An arginine near the C-terminus of the target, the transcription factor WhiB from an unclassified Streptomyces, stands out in this site: in the starting model, a 63-residue minibinder engages its charge, its aliphatic stem and its backbone. All the structures and effects described here are computed predictions, and none has been tested at the bench.

Target: MTIRTLTRLTDTTGAWKQSAACAANGIDPDIFHAGEREPRLVDEARTICEGCPVRVACLTAAYTEGDSWSVRGGLTSRQRLYYLRKNEQHIPRAVADATDDVSVLLKHIYEQHTRQRGGHVLWTDTRHFINVRNKPYTVHQLAFIALYGVTPVGQVQRMCDVEDCVGQRCLTDRRQRDLAKRLTA

Starting binder: NKYKLTEEEFEQTLLPFALVFENATDEQLEKAIEIVREEYPDEADRDRFERYIRAVMRERRRQ

Backbone model:
């Protein structure tokens, strides 16, 4: 088992579906197709989704697939439409608004403001930080969250000598640096 | 168990560490296993980390 195998669990190719709470044994899949006439089933489906470890990925997929029927990511189709309209049809913003989880939005921003250069990824925006939902992120913090899907511990440092690099192999947080020190001690 | 990692916590911990492991020598990876034994009180968590670390060593030997 390699980093590439484990990284597959966090990608967008659909592997996340195996970790979905709704895939658990004993759950009737039909409750996720319940409508307004079946509010108890809708509430049951939403409760399952609210505890789901891949809720954000599922909701994002519902938007990109154009799902207009199912309860997905803890939202009915009407609720998904509400957030999409509220956010000017911008899916990453709608997901962040509906879930209070900015990870998809930060990944979108990272993808829009980077370019590849050999083994490095260069930040192309002149700003040193980006405000997202009234919270400032340094470019390094944003990149770390976009790349790993988790909040960094401590300062995010660039370990290479390439100016503006925000590549995954070049950014480290304190946990990574502390572990690396212990491995060489 | 209060000290056992949830699946999400395990993945959140492992993802940043995976690059450190990928860049480590086999000797350093054996040391990483010792560190995991010291840091994680739950046996299932230790086993999951150790299986990943040993898989990294096995994949290298196949190359």
């Amino acid at each position: 088992m390699t980093i590439r195998t484990l990284t597959r669990l966090t990608d967008t190719t659909g592997a996340w579906k195996q970790s979905a709470a709704c895939a658990a044994n004993g759950i009737d899949p039909d409750i996720f197709h319940a409508g307004e006439r079946e509010p108890r089933l809708v509430d049951e489906a939403r409760t399952i989704c609210e505890g789901c470890p891949v809720r954000v990925a599922c909701l994002t997929a519902a938007y990109t697939e154009g799902d207009s029927w199912s309860v997905r990511g803890g939202l009915t189709s009407r609720q998904r439409l509400y957030y999409l309209r509220k956010n000017e049809q911008h899916i990453p913003r709608a997901v962040a608004d509906a879930t209070d989880d900015v990870s998809v939005l930060l990944k979108h921003i990272y993808e829009q403001h980077t370019r590849q250069r050999g083994g490095h990824v260069l930040w192309t925006d002149t700003r040193h930080f980006i405000n997202v939902r009234n919270k400032p992120y340094t470019v390094h913090q944003l990149a770390f969250i976009a790349l790993y899907g988790v909040t960094p511990v401590g300062q995010v440092q660039r370990m290479c000598d390439v100016e503006d690099c925000v590549g995954q192999r070049c950014l480290t947080d304190r946990r990574q640096r502390d572990l690396a020190k212990r491995l060489t001690a | 168990n209060k000290y056992k990692l949830t699946e999400e916590e395990f993945e959140q911990t492992l993802l940043p560490f995976a690059l450190v492991f990928e860049n480590a020598t086999d000797e350093q990876l054996e040391k990483a296993i010792e560190i995991v034994r010291e840091e994680y009180p739950d046996e299932a968590d230790r086993d999951r980390f150790e299986r990943y670390i040993r898989a990294v060593m096995r994949e290298r030997r196949r190359q």

That residue is target Arg182, met by Lys31, Ile35, Glu38 and Glu39 of the binder's second helix. The first helix sets Pro16 against target Phe144, Tyr148 and Gln176, and gathers Phe17, Val20 and Phe21 around target Leu179. From the third helix, Tyr52 reaches the target's N-terminus.

The starting binder is changed by P16R/A32V, and what follows is a large predicted impairment of binding. Binder Pro16 fits against aromatic rings while its backbone hydrogen-bonds to target Gln176; Ala32 only grazes target Leu183. The mutant cannot be placed reliably. A long, charged arginine may suit the proline's niche poorly, though the added bulk of valine could also contribute.

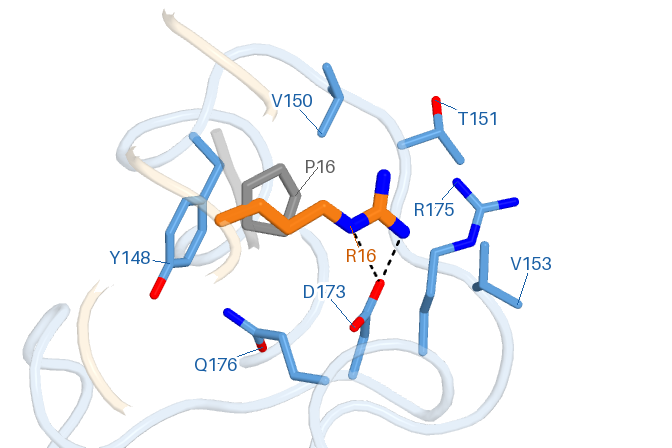
P16R is shown near target Tyr148, Asp173 and Gln176, with the old side chain gray, the new one orange and target residues blue. Dashes in these pictures mark polar contacts in a single prediction; the discussion ignores those that don't recur across predictions.

If the starting binder is edited by F17L/E39Y, it is expected to bind less strongly. Leucine keeps the phenylalanine's contacts with target Arg175 and Leu179, but offers less surface. Tyrosine reduces the salt bridge with target Arg182 to a hydrogen bond. Either could be costly, and a new contact between binder Glu59 and target Leu9 does not compensate.

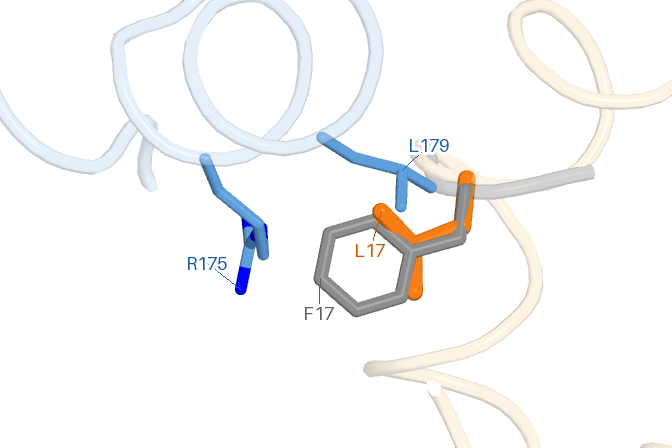
F17L is shown beside target Arg175 and Leu179.

Should A18Y/L19V be made, predicted recognition deteriorates sharply. In the first helix, Ala18 rests on target Ile3, and Leu19 lies against target Tyr148, Gln168 and Arg169. No dependable pose emerges, so I can only suggest that tyrosine crowds its neighbours or that the shorter, branched valine loses the leucine's reach.

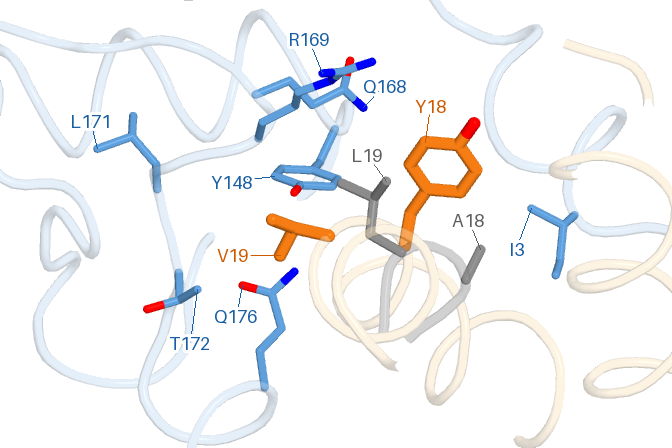
A18Y/L19V is shown with target Ile3, Tyr148, Gln168 and Arg169.

The computed outcome for E39Y/E59K, still against the starting binder, is a large loss. Binder Glu39 again gives up its charge pairing with target Arg182, while Glu59, in the third helix, had only brushed target Met1. The mutant's placement is uncertain, and the effects of removing one acid and reversing another cannot be separated.

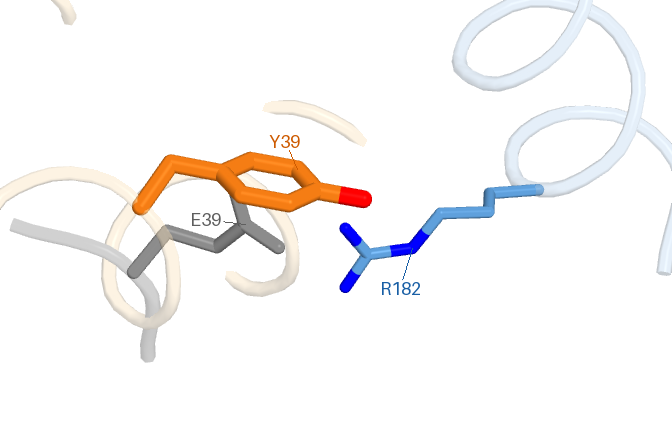
E39Y is laid onto the earlier design's pose beside target Arg182.

With E8K/A18S, what follows is a predicted enhancement of binding. Neither glutamate nor lysine at binder position 8 holds a steady target contact, and Ser18 exchanges the alanine's packing against target Ile3 for a glancing touch on Leu6. These contacts do not explain the gain. Both mutations are carried forward into the current lead.

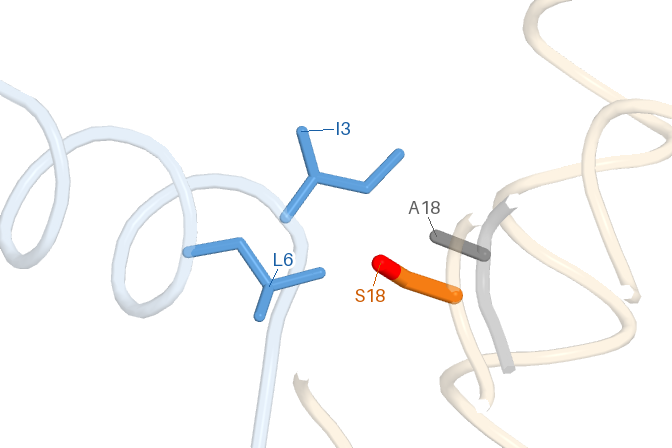
A18S is shown with target Ile3 and Leu6.

If the current lead takes E39D/A55S, it is predicted to bind more strongly. Binder Asp39 preserves the salt bridge to target Arg182, and Ser55, in the third helix, just reaches target Met1, where alanine made no lasting contact. A shorter acid may hold the arginine with less flexibility to lose, but its share of the gain is unknown. Both mutations stay.

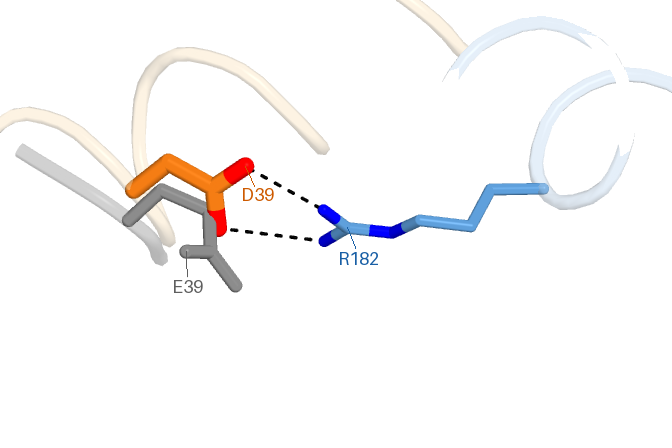
E39D is shown beside target Arg182.

Should L15A/F17L be introduced, modelled recognition becomes far worse. In the current lead, Leu15 lies against target Leu9 and Tyr148, and Phe17 against target Arg175 and Leu179. Trimming both side chains plausibly removes too much nonpolar surface from the first helix, although there is no trustworthy mutant pose to inspect.

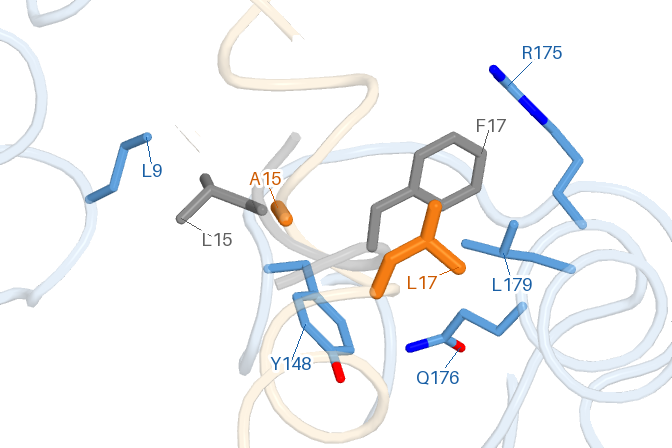
L15A/F17L is laid onto the earlier design's pose near target Leu9, Tyr148, Arg175 and Leu179.

For F17L/R51A, the predicted outcome relative to the current lead is a large loss. Binder Arg51 has no stable target contact, whereas Phe17 covers target Arg175 and Leu179, and the mutant finds no convincing pose. Suspicion falls on the missing ring, since every pairing with F17L has lost ground, but Arg51 might support the binder's own fold.

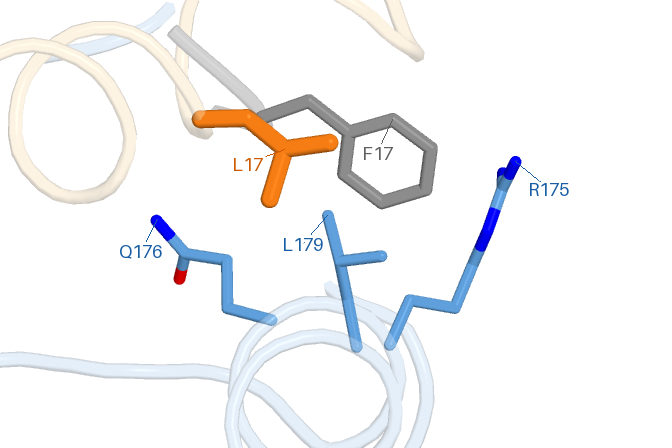
F17L is laid onto the earlier design's pose beside target Arg175, Gln176 and Leu179.

Changing the binder by E38W/Y40E impairs predicted binding. Glu38 had formed a salt bridge with target Arg182, and Tyr40, in the loop after the second helix, a hydrogen bond with target Arg175. Neither replacement engages the target steadily, which probably accounts for the decline. Binder Leu15 also leaves target Leu9, and binder Ile35 leaves target Leu179.

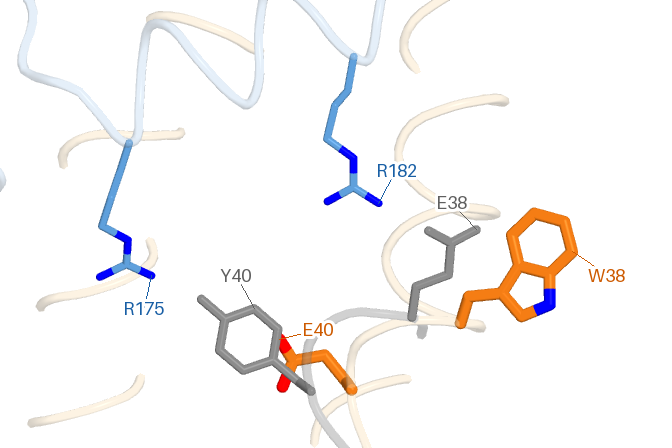
E38W/Y40E is shown with target Arg175 and Arg182.

Edited by Q28Y/D39A, the binder is expected to hold the target far less strongly. Tyrosine only skims target Leu183, where glutamine had packed, and alanine touches target Arg182 without pairing with its charge. The pose shifts: the first helix picks up other contacts, but Pro16 leaves target Phe144 and Tyr148. As with E39Y, the result suggests that an acid at position 39 helps anchor the binder.

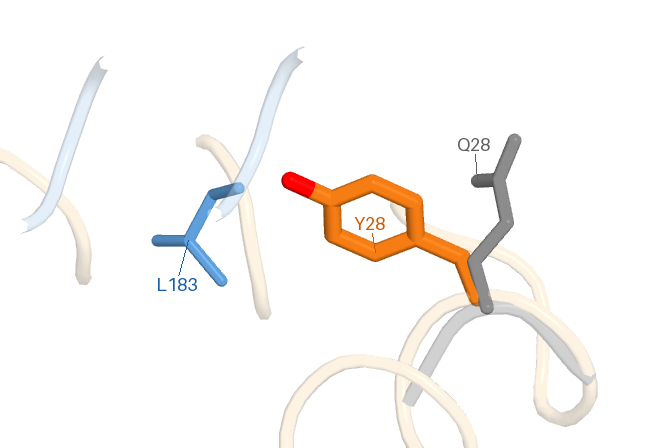
Q28Y is shown beside target Leu183, with the old binder laid onto the new pose.

Should L15Y/Q28A be made, computed recognition deteriorates greatly. Binder Tyr15 trades the leucine's contact with target Leu9 for a broad patch around target Phe144, Tyr148 and Val150, and hydrogen-bonds to Asp173. Meanwhile binder Pro16 loses Phe144, Ala28 hardly reaches target Leu183, and Lys31 loses its bond to the Arg182 backbone. The tyrosine may compete with its neighbour while the alanine loosens the second helix.

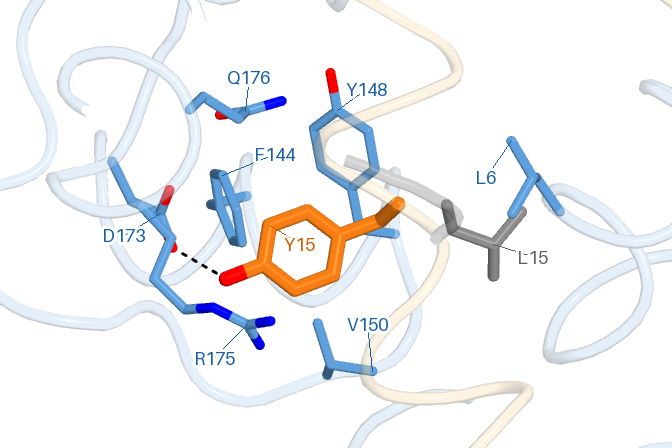
L15Y is shown among target Phe144, Tyr148, Val150 and Asp173.

The predicted binding outcome for V20I/I35L, compared with the current lead, is a loss. Binder Ile20 retains target Gln176 and Leu179 but drops the valine's contact with Ala180. Binder Leu35 retains target Arg182 but drops Leu179. Both mutations conserve hydrophobicity, so I infer that side-chain shape matters along this target helix.

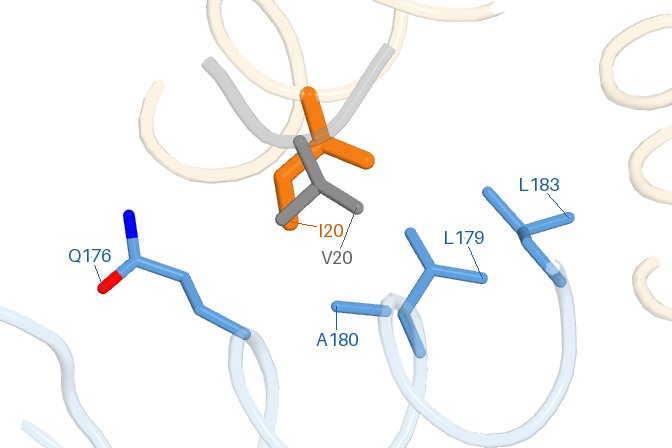
V20I is shown with target Gln176, Leu179, Ala180 and Leu183.

The binder is changed by Q12Y/Y52F, and a severe impairment of binding is predicted. Binder Gln12 normally rests on target Val150, and Tyr52 on target Met1 and Leu6. The first mutation adds a bulky ring and the second removes a hydroxyl. Without a reliable mutant pose, the contacts cannot tell us which matters.

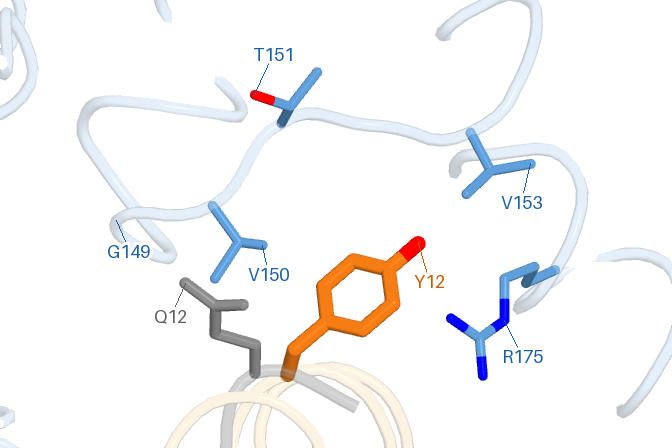
Q12Y is laid onto the earlier design's pose near target Gly149, Val150 and Thr151.

If the binder carries L15F/P16K, it is predicted to bind much less strongly. Phe15 keeps target Tyr148 and swaps Leu9 for Leu6, Thr10 and Gln168. Lys16 keeps the proline's packing partners and adds a salt bridge to target Asp173, but the backbone hydrogen bond to Gln176 disappears, as does the bond from binder Tyr40 to target Arg175. Larger side chains here may keep the helix from seating properly.

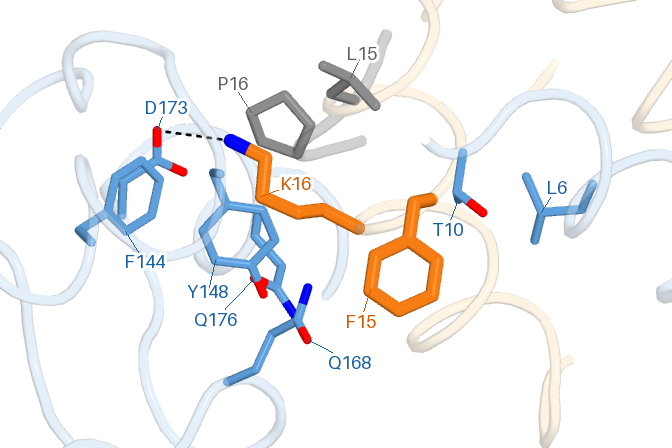
L15F/P16K is shown with target Leu6, Phe144, Tyr148, Asp173 and Gln176.

Should L15A/P16V be made, predicted recognition improves. Ala15 still touches target Leu9, while Val16 keeps target Phe144 and the backbone bond to Gln176 and gains Val150. Both positions release target Tyr148, and binder Tyr40 loses its bond to target Arg175, but binder Lys8 now lies against target Gly51 and Pro53. Valine is compact and nonpolar without proline's backbone constraint, which may let the helix settle differently. L15A fared badly alongside F17L, so its partner seems to matter. This mutant becomes the current lead.

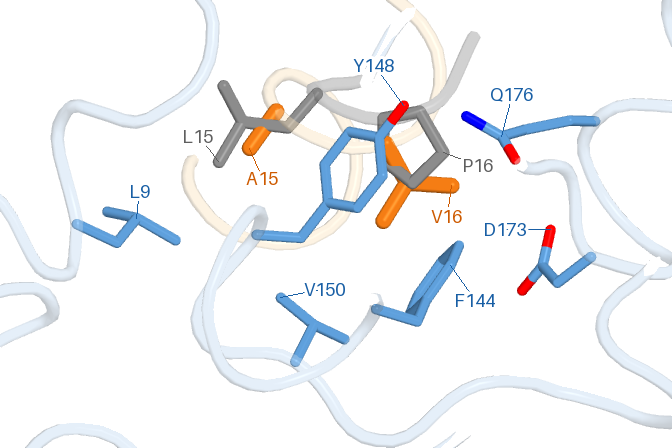
L15A/P16V is shown with target Leu9, Phe144, Tyr148, Val150 and Gln176.

Against this lead, the computed outcome for V16K/Y52E is a loss. Lys16 keeps the valine's contacts and adds a salt bridge to target Asp173 and a hydrogen bond to the Thr151 backbone, but it brings positive charge close to target Arg175. Repulsion and the cost of shedding water may outweigh those bonds. Binder Glu52 also forfeits the tyrosine's faint touch on target Arg4, and binder Lys8 slips off target Gly51.

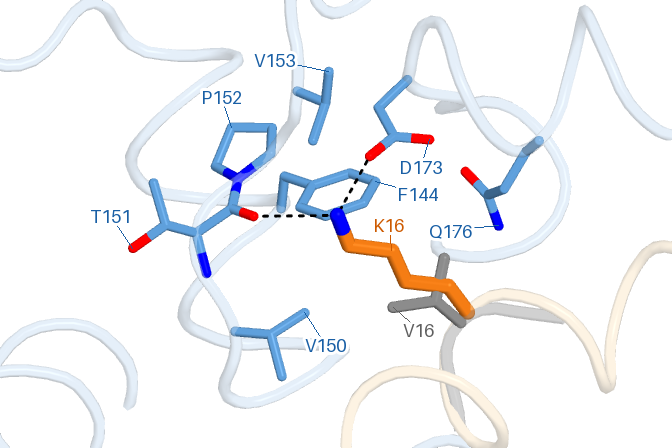
V16K is shown among target Phe144, Val150, Thr151, Asp173 and Gln176.

Changing the current lead by V16L/I35L brings a predicted impairment of binding. Leu16 extends the valine's packing to target Tyr148 and Arg175, yet binder Ala15 moves from target Leu9 to Leu6. Leu35 again loses target Leu179, and binder Glu38 loses its salt bridge to target Arg182. The repeated defect makes I35L a suspect, though leucine may also be too large at position 16.

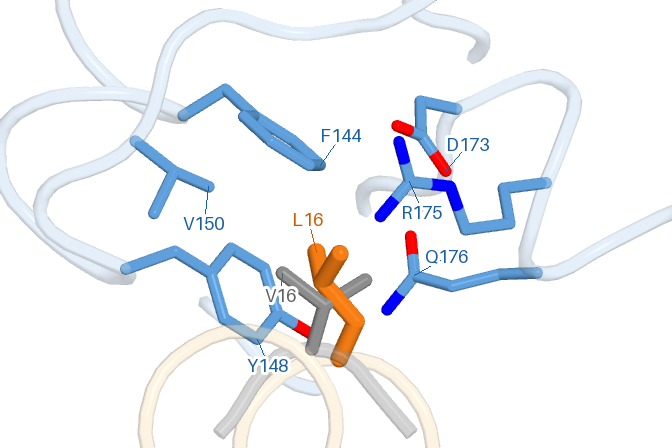
V16L is shown among target Phe144, Tyr148, Val150, Arg175 and Gln176.

The best design overall carries E8K/L15A/P16V/A18S/E39D/A55S. It is predicted to bind far better than the starting binder, and its interface is modelled with confidence.

Final binder: NKYKLTEKEFEQTLAVFSLVFENATDEQLEKAIEIVREDYPDEADRDRFERYIRSVMRERRRQ

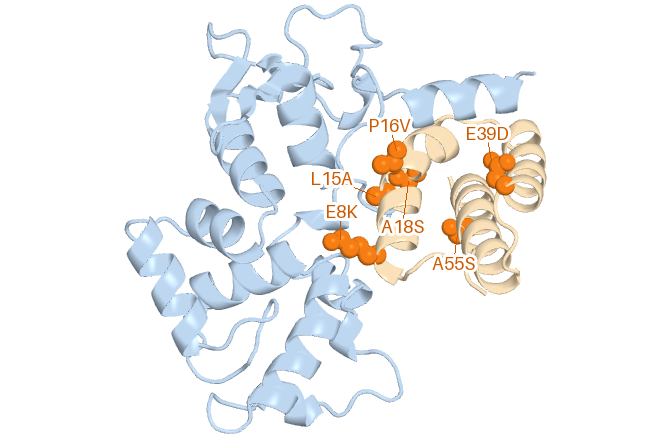
The whole final complex is shown with the target pale blue, the binder pale orange and the side chains that differ from the start as orange spheres.

The predictions favor a binder whose first helix offers closely fitted nonpolar side chains. That means a compact residue at position 16, best seen as valine beside Ala15, meeting target Phe144 and Val150 while its backbone bonds to Gln176. Binder Phe17, Val20 and Phe21, joined by Ile35, should surround target Leu179. In the second helix, the models favor acids at 38 and 39 for target Arg182, Gln28 against target Leu183, and Lys31 bonded to the target's C-terminal backbone. At the rim, binder Lys8 covers target Gly51 and Pro53, and binder Glu11 pairs with target Arg8.

They disfavor long cationic residues at binder position 16, aromatics at 15, leucine at 17 or 35, and removal of either acid facing Arg182. Since the mutations came in pairs, each of these preferences is an inference. Several mutants gain a hydrogen bond or salt bridge and still fare worse, so any new contact should be weighed against what it disturbs elsewhere in the interface.